# Shaping a minibinder for a bleomycin resistance protein

The target is a bleomycin resistance protein from Azospirillaceae. Its site is a patch of beta strands bordered by loops, and the binder is a 63-residue protein with three helices.

Target sequence: MAVRMEQVAPVLPVRDLQAALAHYRRLGFEASAYDDTAADPDYGFLSWGGVSLHLARVPDLDPASSVSACYLYVSDADALHAAWLAAGAGGRLTAPADTPYGLREFAHIDPDGNLLRLGAPLPPDGP

Starting binder: DEQEEKFREIAEAYMEKYKGEVPDEEMEEIYEIAAEALAKSGDADAAADLFINELLRLLLRNQ

Modelled complex:
């Protein structure tokens, strides 16, 4: 049997783990620290359905120089965007837009400079 | 070249969508960086992602 890769969990660097956990909880992720009894945990786990992300504490990072990015395929970009806008979490959002590669997409940059692009399949042409 | 046309279609769609929301000079700079990455790698999807990610960072820094 050939070796299979099963899943991926991008690791997002964050300055303050507890603040980042709270941020992603506001967005709707399940979020927990690796060792949640520690006063200052340095690693966290995010999940939403079958999607997993990790957080790593990097207190000296500069958000303006971040190159961290990942793409999340989601079932409904407009509904997710509306929910994230209403959540009032930190960071910034673009408005959803149709793309030439068949997805309706919006983007989020969190307070630590991590770029998330979120895309859902466009419906077929017509009616 | 097929890869070059694919890259151009995607990048120009983004440039048109966000025209006037970032300085033209910065838009052109990231386009040239991504076009150079395409020439070096031959990978239009990777070059397009480079362009899009940098454009989105420019947009979101300006909000």
């Amino acid at each position: 049997m050939a070796v299979r890769m099963e899943q991926v969990a991008p690791v997002l660097p964050v300055r303050d783990l507890q603040a980042a956990l709270a941020h992603y909880r506001r967005l709707g992720f399940e979020a927990s620290a690796y060792d949640d009894t520690a006063a200052d945990p340095d690693y966290g786990f995010l999940s939403w359905g079958g999607v997993s992300l990790h957080l790593a504490r990097v207190p000296d990072l500069d958000p303006a120089s971040s190159v961290s990015a990942c793409y999340l395929y989601v079932s409904d970009a407009d509904a997710l965007h509306a929910a994230w806008l209403a959540a009032g979490a930190g960071g910034r959002l673009t408005a959803p837009a149709d793309t030439p590669y068949g997805l309706r997409e919006f983007a989020h940059i969190d307070p630590d400079g991590n770029l998330l692009r979120l895309g859902a399949p466009l419906p077929p042409d017509g009616p | 070249d097929e890869q070059e046309e694919k890259f151009r279609e995607i990048a120009e769609a983004y440039m048109e969508k966000y025209k006037g929301e970032v300085p033209d000079e910065e838009m052109e700079e990231i386009y040239e960086i991504a076009a150079e990455a395409l020439a070096k790698s031959g990978d239009a999807d990777a070059a397009a992602d480079l362009f899009i990610n940098e454009l989105l960072r420019l947009l979101l820094r300006n909000q």

All structures and binding effects here are computed, not measured, and may be mistaken. Each round makes two replacements in the parent, the best design so far.

## Where helices 1 and 3 meet the target

Round 1. In helix 3, Asn53 rests on target Leu115 and hydrogen-bonds to Arg117. Arg57 lies against target Val67 and Leu115 and bonds to the backbone of Ser66, Val67, Ser68 and Gly113. What follows from Asn53Phe and Arg57Gln?

Result: The pair is predicted to be strongly deleterious, and no reliable complex emerges. Phenylalanine cannot make asparagine's hydrogen bond, and glutamine lacks arginine's reach; either could matter.

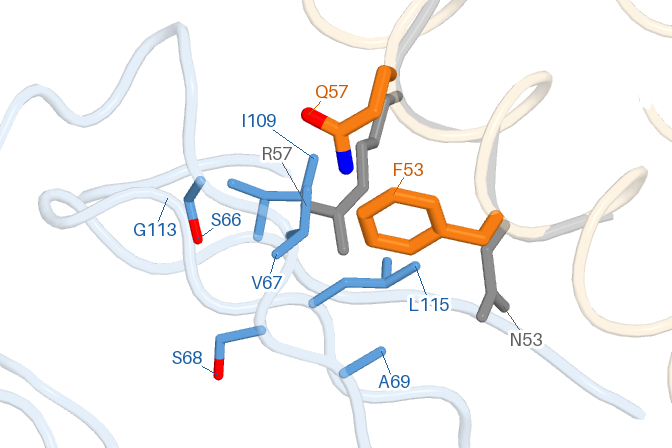
Arg57Gln and Asn53Phe, overlaid on the parent's pose near target Ser66, Val67 and Leu115, with old side chains gray, new ones orange and target residues blue. In every panel, a dashed line is a polar contact in that particular model; the description keeps to bonds found in a majority of the models.

Round 2. Tyr14 in helix 1 touches target Tyr101 and hydrogen-bonds to it and to Glu105. Ile52 in helix 3 contacts target Tyr101 and Arg117. How do Tyr14Met and Ile52Val fare?

Result: They are predicted to be beneficial, and this design becomes the parent. Met14 settles on target Pro100, while Val52 keeps only Arg117. Despite lost hydrogen bonds, including one from Arg57 to target Val67, slimmer side chains may fit better against this loop.

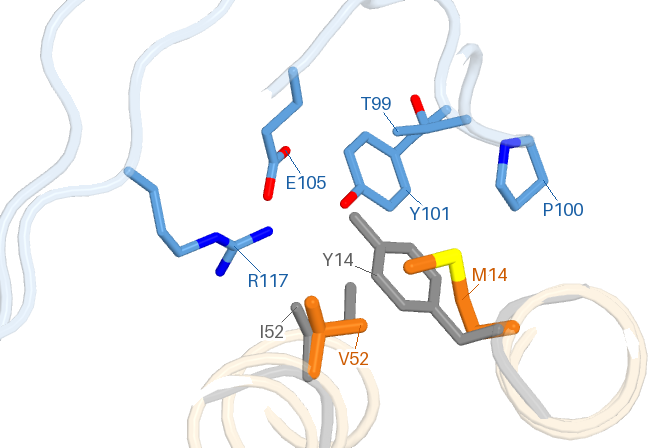
Tyr14Met and Ile52Val beside target Pro100, Tyr101, Glu105 and Arg117.

Round 3. Ile10 in helix 1 sits against target Pro100 and Tyr101, and Asn53 still meets target Leu115 and Arg117. What about Ile10Met with Asn53Asp?

Result: A strongly deleterious effect is predicted. Met10 touches only Pro100. Asp53 keeps Leu115 and forms a salt bridge with Arg117, but the binder's Asp49 loses its own bridge to that arginine, and Lys17 leaves target Ala97. The two aspartates may compete for one partner.

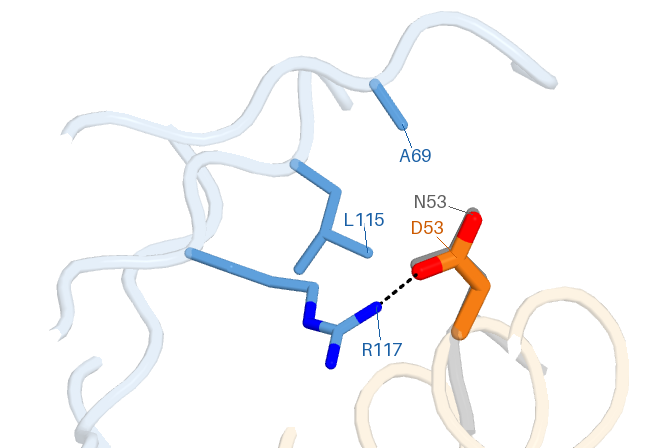
Asn53Asp with target Ala69, Leu115 and Arg117.

Round 4. Asp49 in helix 3 pairs with target Arg117, and Ile10 covers target Pro100 and Tyr101. What happens with Ile10Phe and Asp49Met?

Result: The prediction is strongly deleterious, and the binder shifts. Phe10 meets target Thr99 and Pro100, and Met49 meets Tyr101. Binder residues 6, 21 and 45 gain contacts, while 13, 14 and 17 lose theirs. Extra bulk, the missing salt bridge or both probably unseat helix 1.

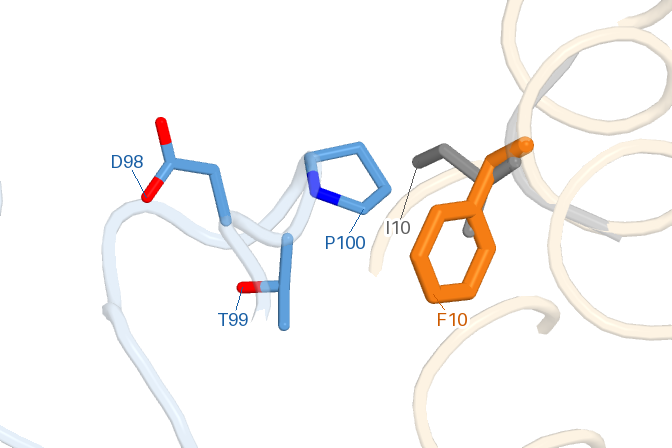
Ile10Phe near target Asp98, Thr99 and Pro100, with the parent overlaid on the variant's pose.

Round 5. Asp49 bridges to target Arg117, while Arg57 bonds to the backbone of target Ser66, Ser68 and Gly113. What is the effect of Asp49Asn and Arg57Lys?

Result: Though chemically conservative, they are predicted to be strongly deleterious. Asn49 offers Arg117 only a hydrogen bond. Lys57 keeps Ser66 and Leu115 but loses the rest, suggesting that one amino group cannot match arginine's broad array of donors.

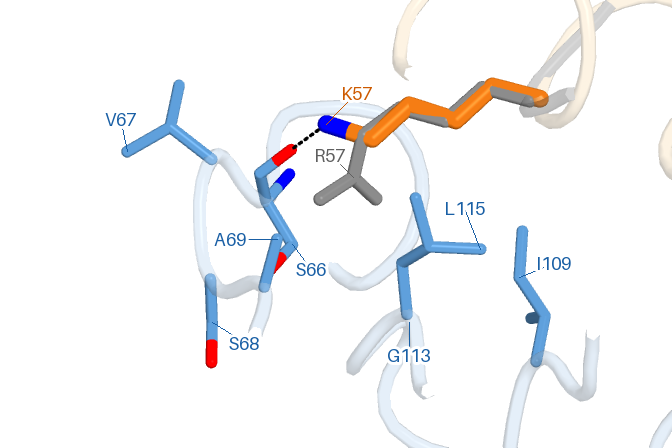
Arg57Lys among target Ser66, Val67, Ser68, Gly113 and Leu115.

## Helix 3 and the strands beneath it

Round 6. Leu56 lies on target Ala107 and Arg117, and Leu60 on target Arg92, Leu93, Thr94 and Ile109. How does the design respond to Leu56Phe and Leu60Gly?

Result: The change is predicted to be deleterious. Phe56 additionally reaches target Thr94, Glu105 and Leu115, but Gly60 makes only a backbone hydrogen bond to Arg92. The ring's wider footprint may not repay the loss of leucine's packing and glycine's tendency to loosen helices.

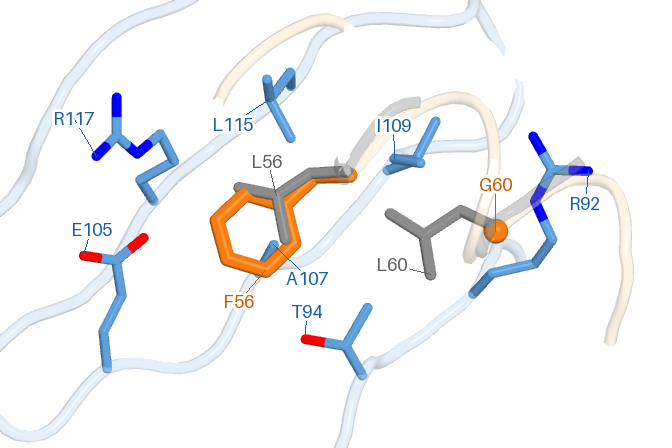
Leu56Phe and Leu60Gly over target Arg92, Thr94, Ala107, Ile109 and Arg117.

Round 7. Asn53 bonds to target Arg117, and Arg57 to the target backbone around Ser66. What do Asn53Tyr and Arg57Leu do?

Result: They are predicted to be strongly deleterious, leaving the binder without a dependable placement. Leucine's side chain cannot donate hydrogen bonds, a plausible cause, although tyrosine's bulk may contribute.

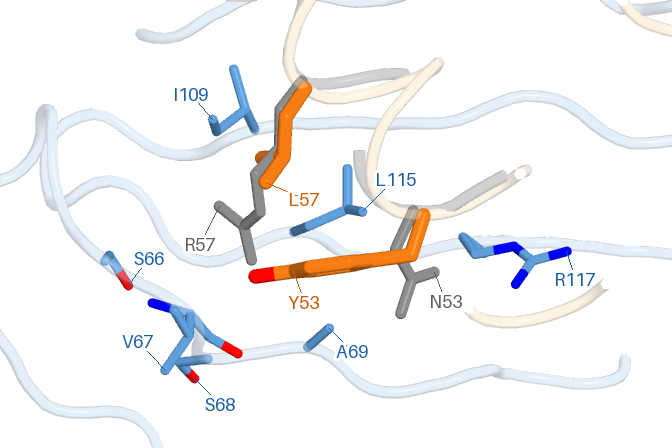
Arg57Leu and Asn53Tyr near target Ser66, Val67, Leu115 and Arg117.

Round 8. Lys17 in helix 1 touches target Ala97 and bonds to the backbone of Asp98; Asn53 meets target Leu115 and Arg117. What if Lys17Tyr accompanies Asn53Tyr?

Result: The modelled effect is deleterious. Tyr17 keeps only Ala97. Tyr53 gives up Arg117, bonds to the backbone of target Val67 and rests on Ala69 and Leu115. Arg57 stops packing against Val67, perhaps crowded aside. Since a complex still forms with Tyr53, round 7's collapse probably owes more to losing Arg57.

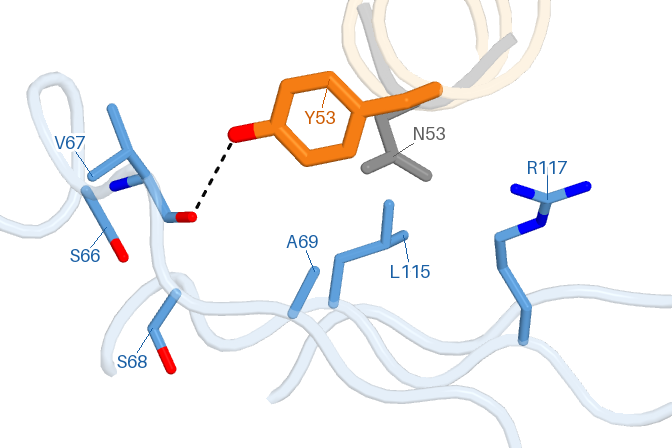
Asn53Tyr beside target Val67, Ala69, Leu115 and Arg117.

Round 9. Val52 touches target Arg117, and Leu60 fills the patch between target Arg92 and Ile109. How do Val52His and Leu60Tyr compare?

Result: This combination is predicted to be strongly deleterious, with no trustworthy binding arrangement. Both put larger, more polar rings where aliphatic side chains sat, so either may fit poorly.

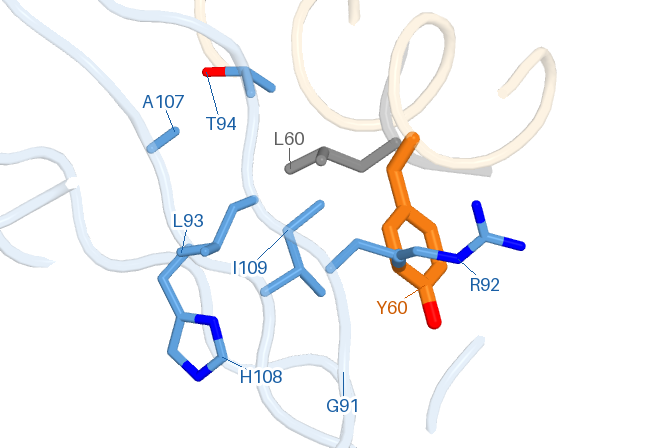
Leu60Tyr near target Arg92, Leu93, Thr94 and Ile109.

Round 10. Lys17 contacts target Ala97 and Asp98, and Asp49 pairs with target Arg117. What comes of Lys17Ala and Asp49Gln?

Result: The pair comes out as deleterious in the prediction. Ala17 has no lasting target contact. Gln49 touches target Tyr101 and hydrogen-bonds to Arg117, while Asn53 loses target Leu115. As in round 5, a neutral amide seems a poor substitute for aspartate's charge.

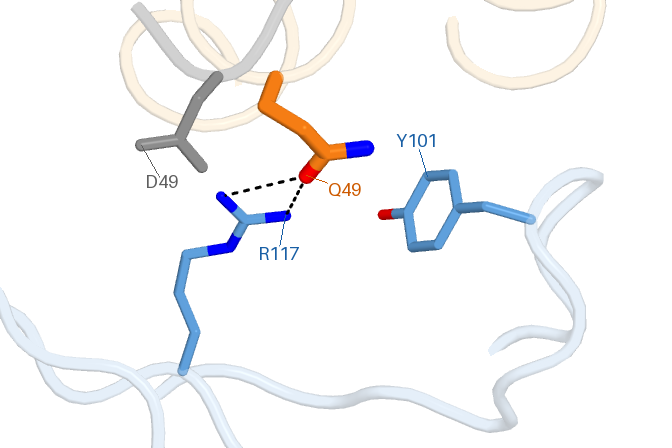
Asp49Gln with target Tyr101 and Arg117.

Round 11. Arg57 links target Ser66, Ser68 and Gly113, while the terminal Gln63 bonds through its backbone to target Arg92. What about Arg57Ala and Gln63Asn?

Result: The predicted effect is strongly deleterious, and the complex cannot be modelled with confidence. Asparagine could make the same backbone bond, so the loss of arginine is the likelier cause.

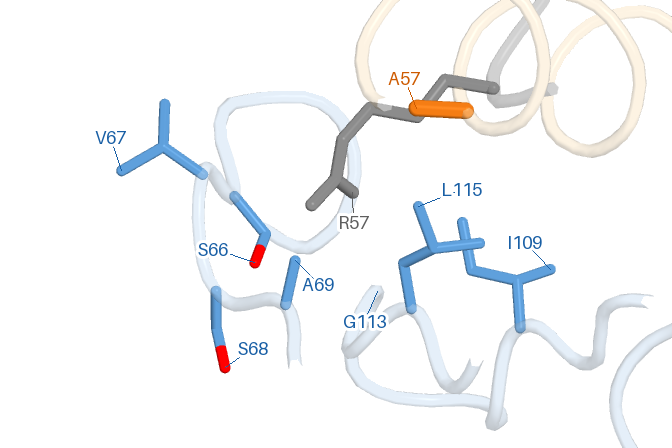
Arg57Ala near target Ser66, Val67, Ser68 and Gly113.

Round 12. Leu56 contacts target Ala107 and Arg117, next to Arg57 and its bonds to the target backbone. What follows from Leu56Phe with Arg57Ile?

Result: These are predicted to be strongly deleterious, with no settled pose. Phe56 allowed a complex in round 6, so suspicion falls on isoleucine, which leaves the target's backbone carbonyls without their partner.

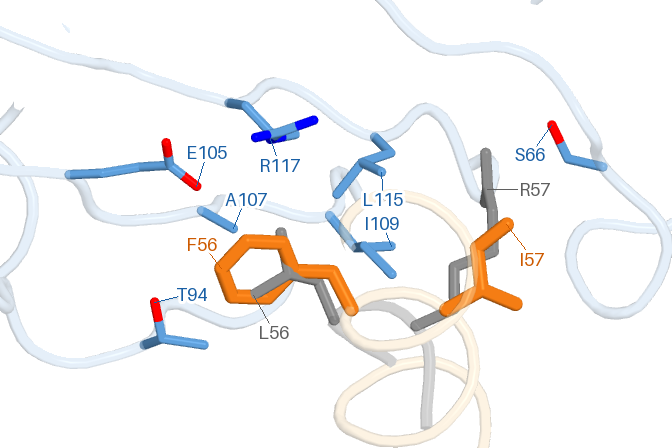
Leu56Phe and Arg57Ile near target Ser66, Ala107, Leu115 and Arg117.

## The rim of the interface and the surfaces around it

Round 13. Lys17 meets target Ala97 and Asp98, whereas Ala44 in helix 3 makes no consistent target contact. How do Lys17Ile and Ala44Gly perform?

Result: A beneficial effect is predicted, and both pass into the parent. Ile17 only grazes the target from Ala97 to Pro100, Gly44 stays clear, and Met14 gains target Thr99. Helix 1 may sit more snugly, but the contacts do not show which replacement helps.

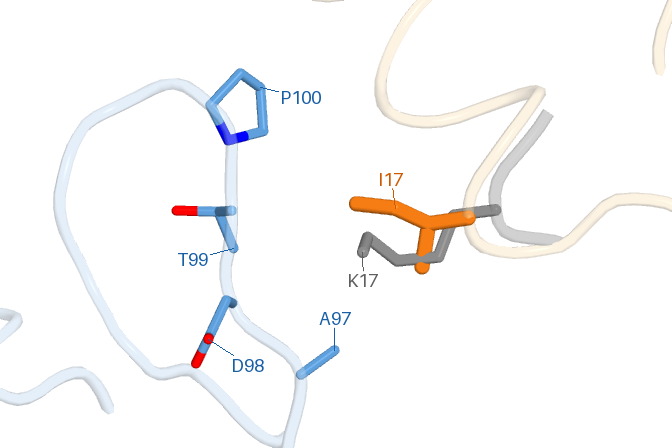
Lys17Ile alongside target Ala97, Asp98, Thr99 and Pro100.

Round 14. Glu16 in helix 1 and Glu28 in helix 2 have no regular contact with the target. What do Glu16Lys and Glu28Lys change?

Result: They are predicted to be about neutral, so the parent stays. Neither lysine engages the target, which probably explains the tolerance, though the binder's Leu59 now rests on target Thr94.

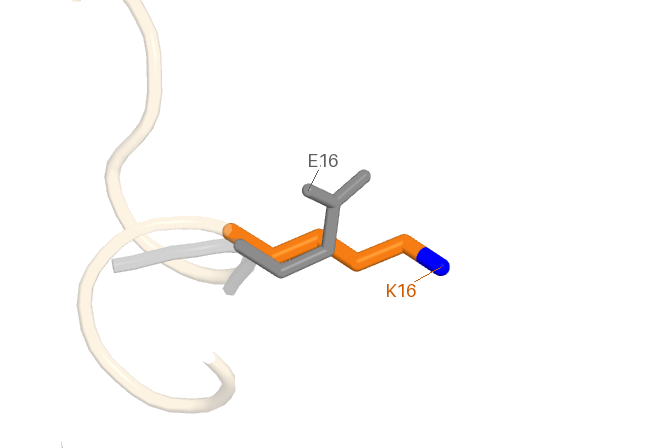
Glu16Lys, with no target residue near enough to show.

Round 15. Ile10 now rests on target Tyr101, and Val52 on target Arg117. What is the effect of Ile10Val and Val52Thr?

Result: The prediction is deleterious. Both keep their partners, while Met14 loses target Thr99 and Arg61 gains a bond to the backbone of target Ala64. Less nonpolar surface at either position could be responsible.

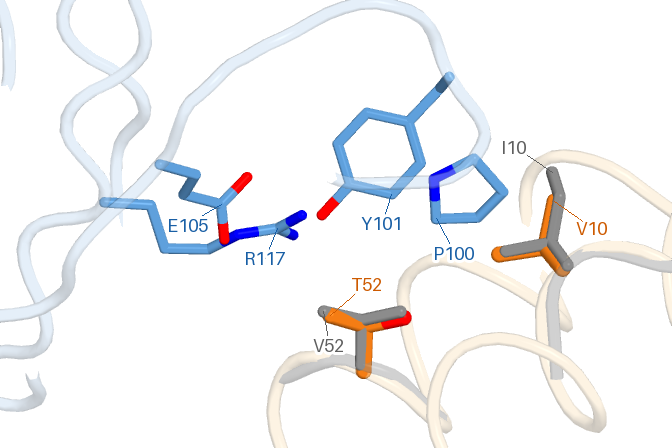
Val52Thr and Ile10Val by target Pro100, Tyr101, Glu105 and Arg117.

Round 16. Asp1 at the N terminus and Arg8 in helix 1 do not steadily touch the target. What about Asp1Ser and Arg8Glu?

Result: The pair is predicted to be essentially neutral and is not kept. Both positions remain outside the interface, and Met14's loss of target Thr99 appears to cost little.

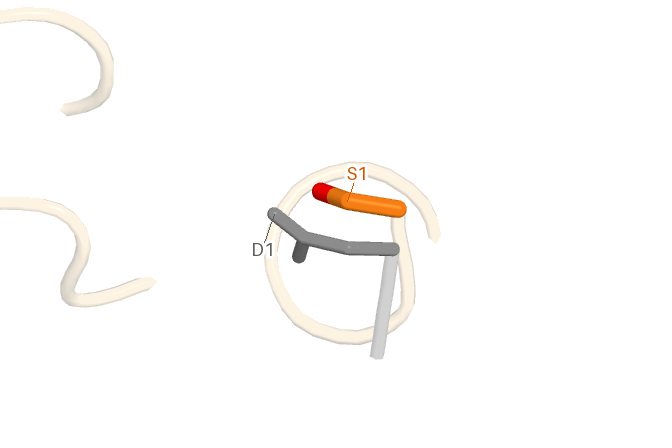
Asp1Ser, with no target residue close enough to draw.

Round 17. Glu28 lies off the interface, and Val52 lies against target Arg117. How does Glu28Lys combine with Val52Thr?

Result: Together they are predicted to be deleterious. Lys28 stays clear, Thr52 still touches Arg117, and Arg61 again reaches target Ala64. Because Glu28Lys was tolerated in round 14, threonine is the probable cause: it matches valine's shape but may bury a hydroxyl without a partner.

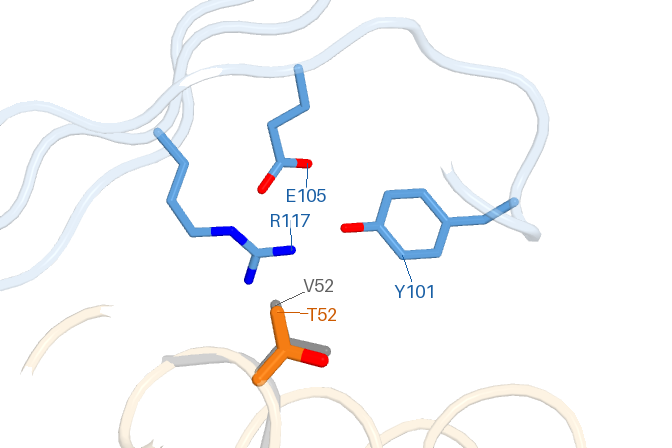
Val52Thr near target Tyr101, Glu105 and Arg117.

Round 18. Ser41 in helix 2 has no persistent target contact, while Val52 meets target Arg117. What happens with Ser41Thr and Val52Thr?

Result: A deleterious outcome is predicted. Thr41 stays away and Thr52 keeps Arg117. Arg57 gains a bond to target Val67 and Leu59 packs against Thr94, while Met14 loses Thr99. Three setbacks sharing Thr52 suggest that this position prefers a nonpolar side chain.

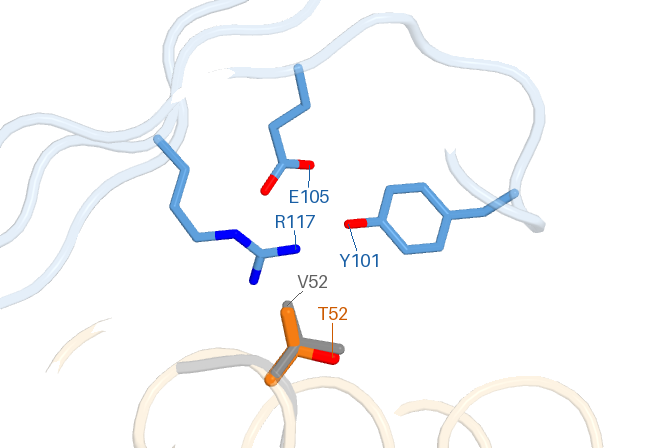
Val52Thr beside target Tyr101, Glu105 and Arg117.

Round 19. Ala11 in helix 1 makes no steady contact, and Leu59 in helix 3 just brushes target Thr94. What do Ala11Val and Leu59Val bring?

Result: They are predicted to be beneficial and are kept. Neither valine adds a contact, but hydrogen bonds appear from Arg57 to target Val67, Arg61 to target Arg92, and Gln63 to target Leu93. Repacking within the binder may seat the end of helix 3 better.

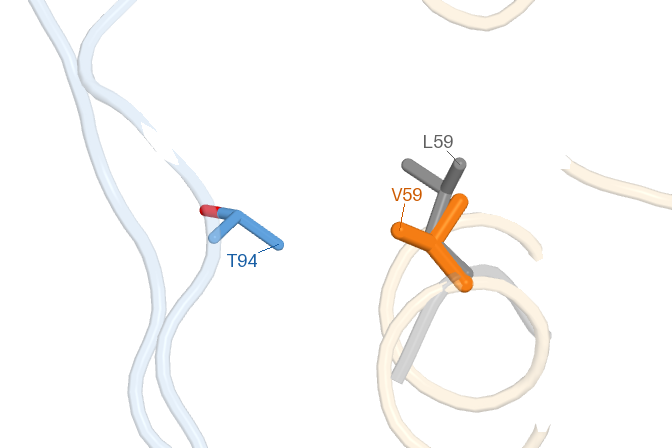
Leu59Val next to target Thr94.

## The whole interface

The best design comes from round 19 and carries Ala11Val, Tyr14Met, Lys17Ile, Ala44Gly, Ile52Val and Leu59Val. It is predicted to be far better than the start, with a confidently modelled interface.

Final binder: DEQEEKFREIVEAMMEIYKGEVPDEEMEEIYEIAAEALAKSGDGDAAADLFVNELLRLVLRNQ

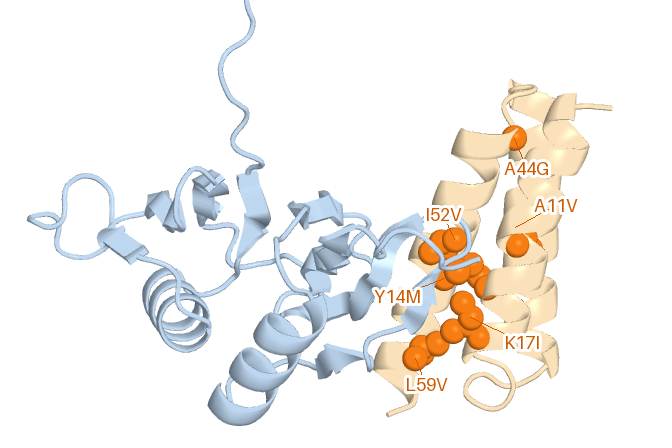
The final complex, with the target pale blue, the binder pale orange and side chains that differ from the start as orange spheres.

Because replacements came in pairs, individual preferences are inferences. The predictions most clearly favor arginine at binder position 57, bonding to the backbone of target Ser66, Val67, Ser68 and Gly113; every design without it fares much worse, even with lysine. Around target Arg117 they favor a negative charge at 49, a small neutral amide at 53 and nonpolar valine at 52. Leucines at 56 and 60 cover the strands near target Ala107 and Ile109, while Arg61 and Gln63 add hydrogen bonds at the edge. In helix 1, nonpolar Ile10, Ala13 and Met14 suit the target's Thr99 to Tyr101 stretch.

The predictions argue against neutralizing Asp49, adding an acid at 53, placing a polar group at 52, stripping the side chain from 60, or introducing aromatic rings at these contact positions. The charge changes tried away from the interface are predicted to matter little.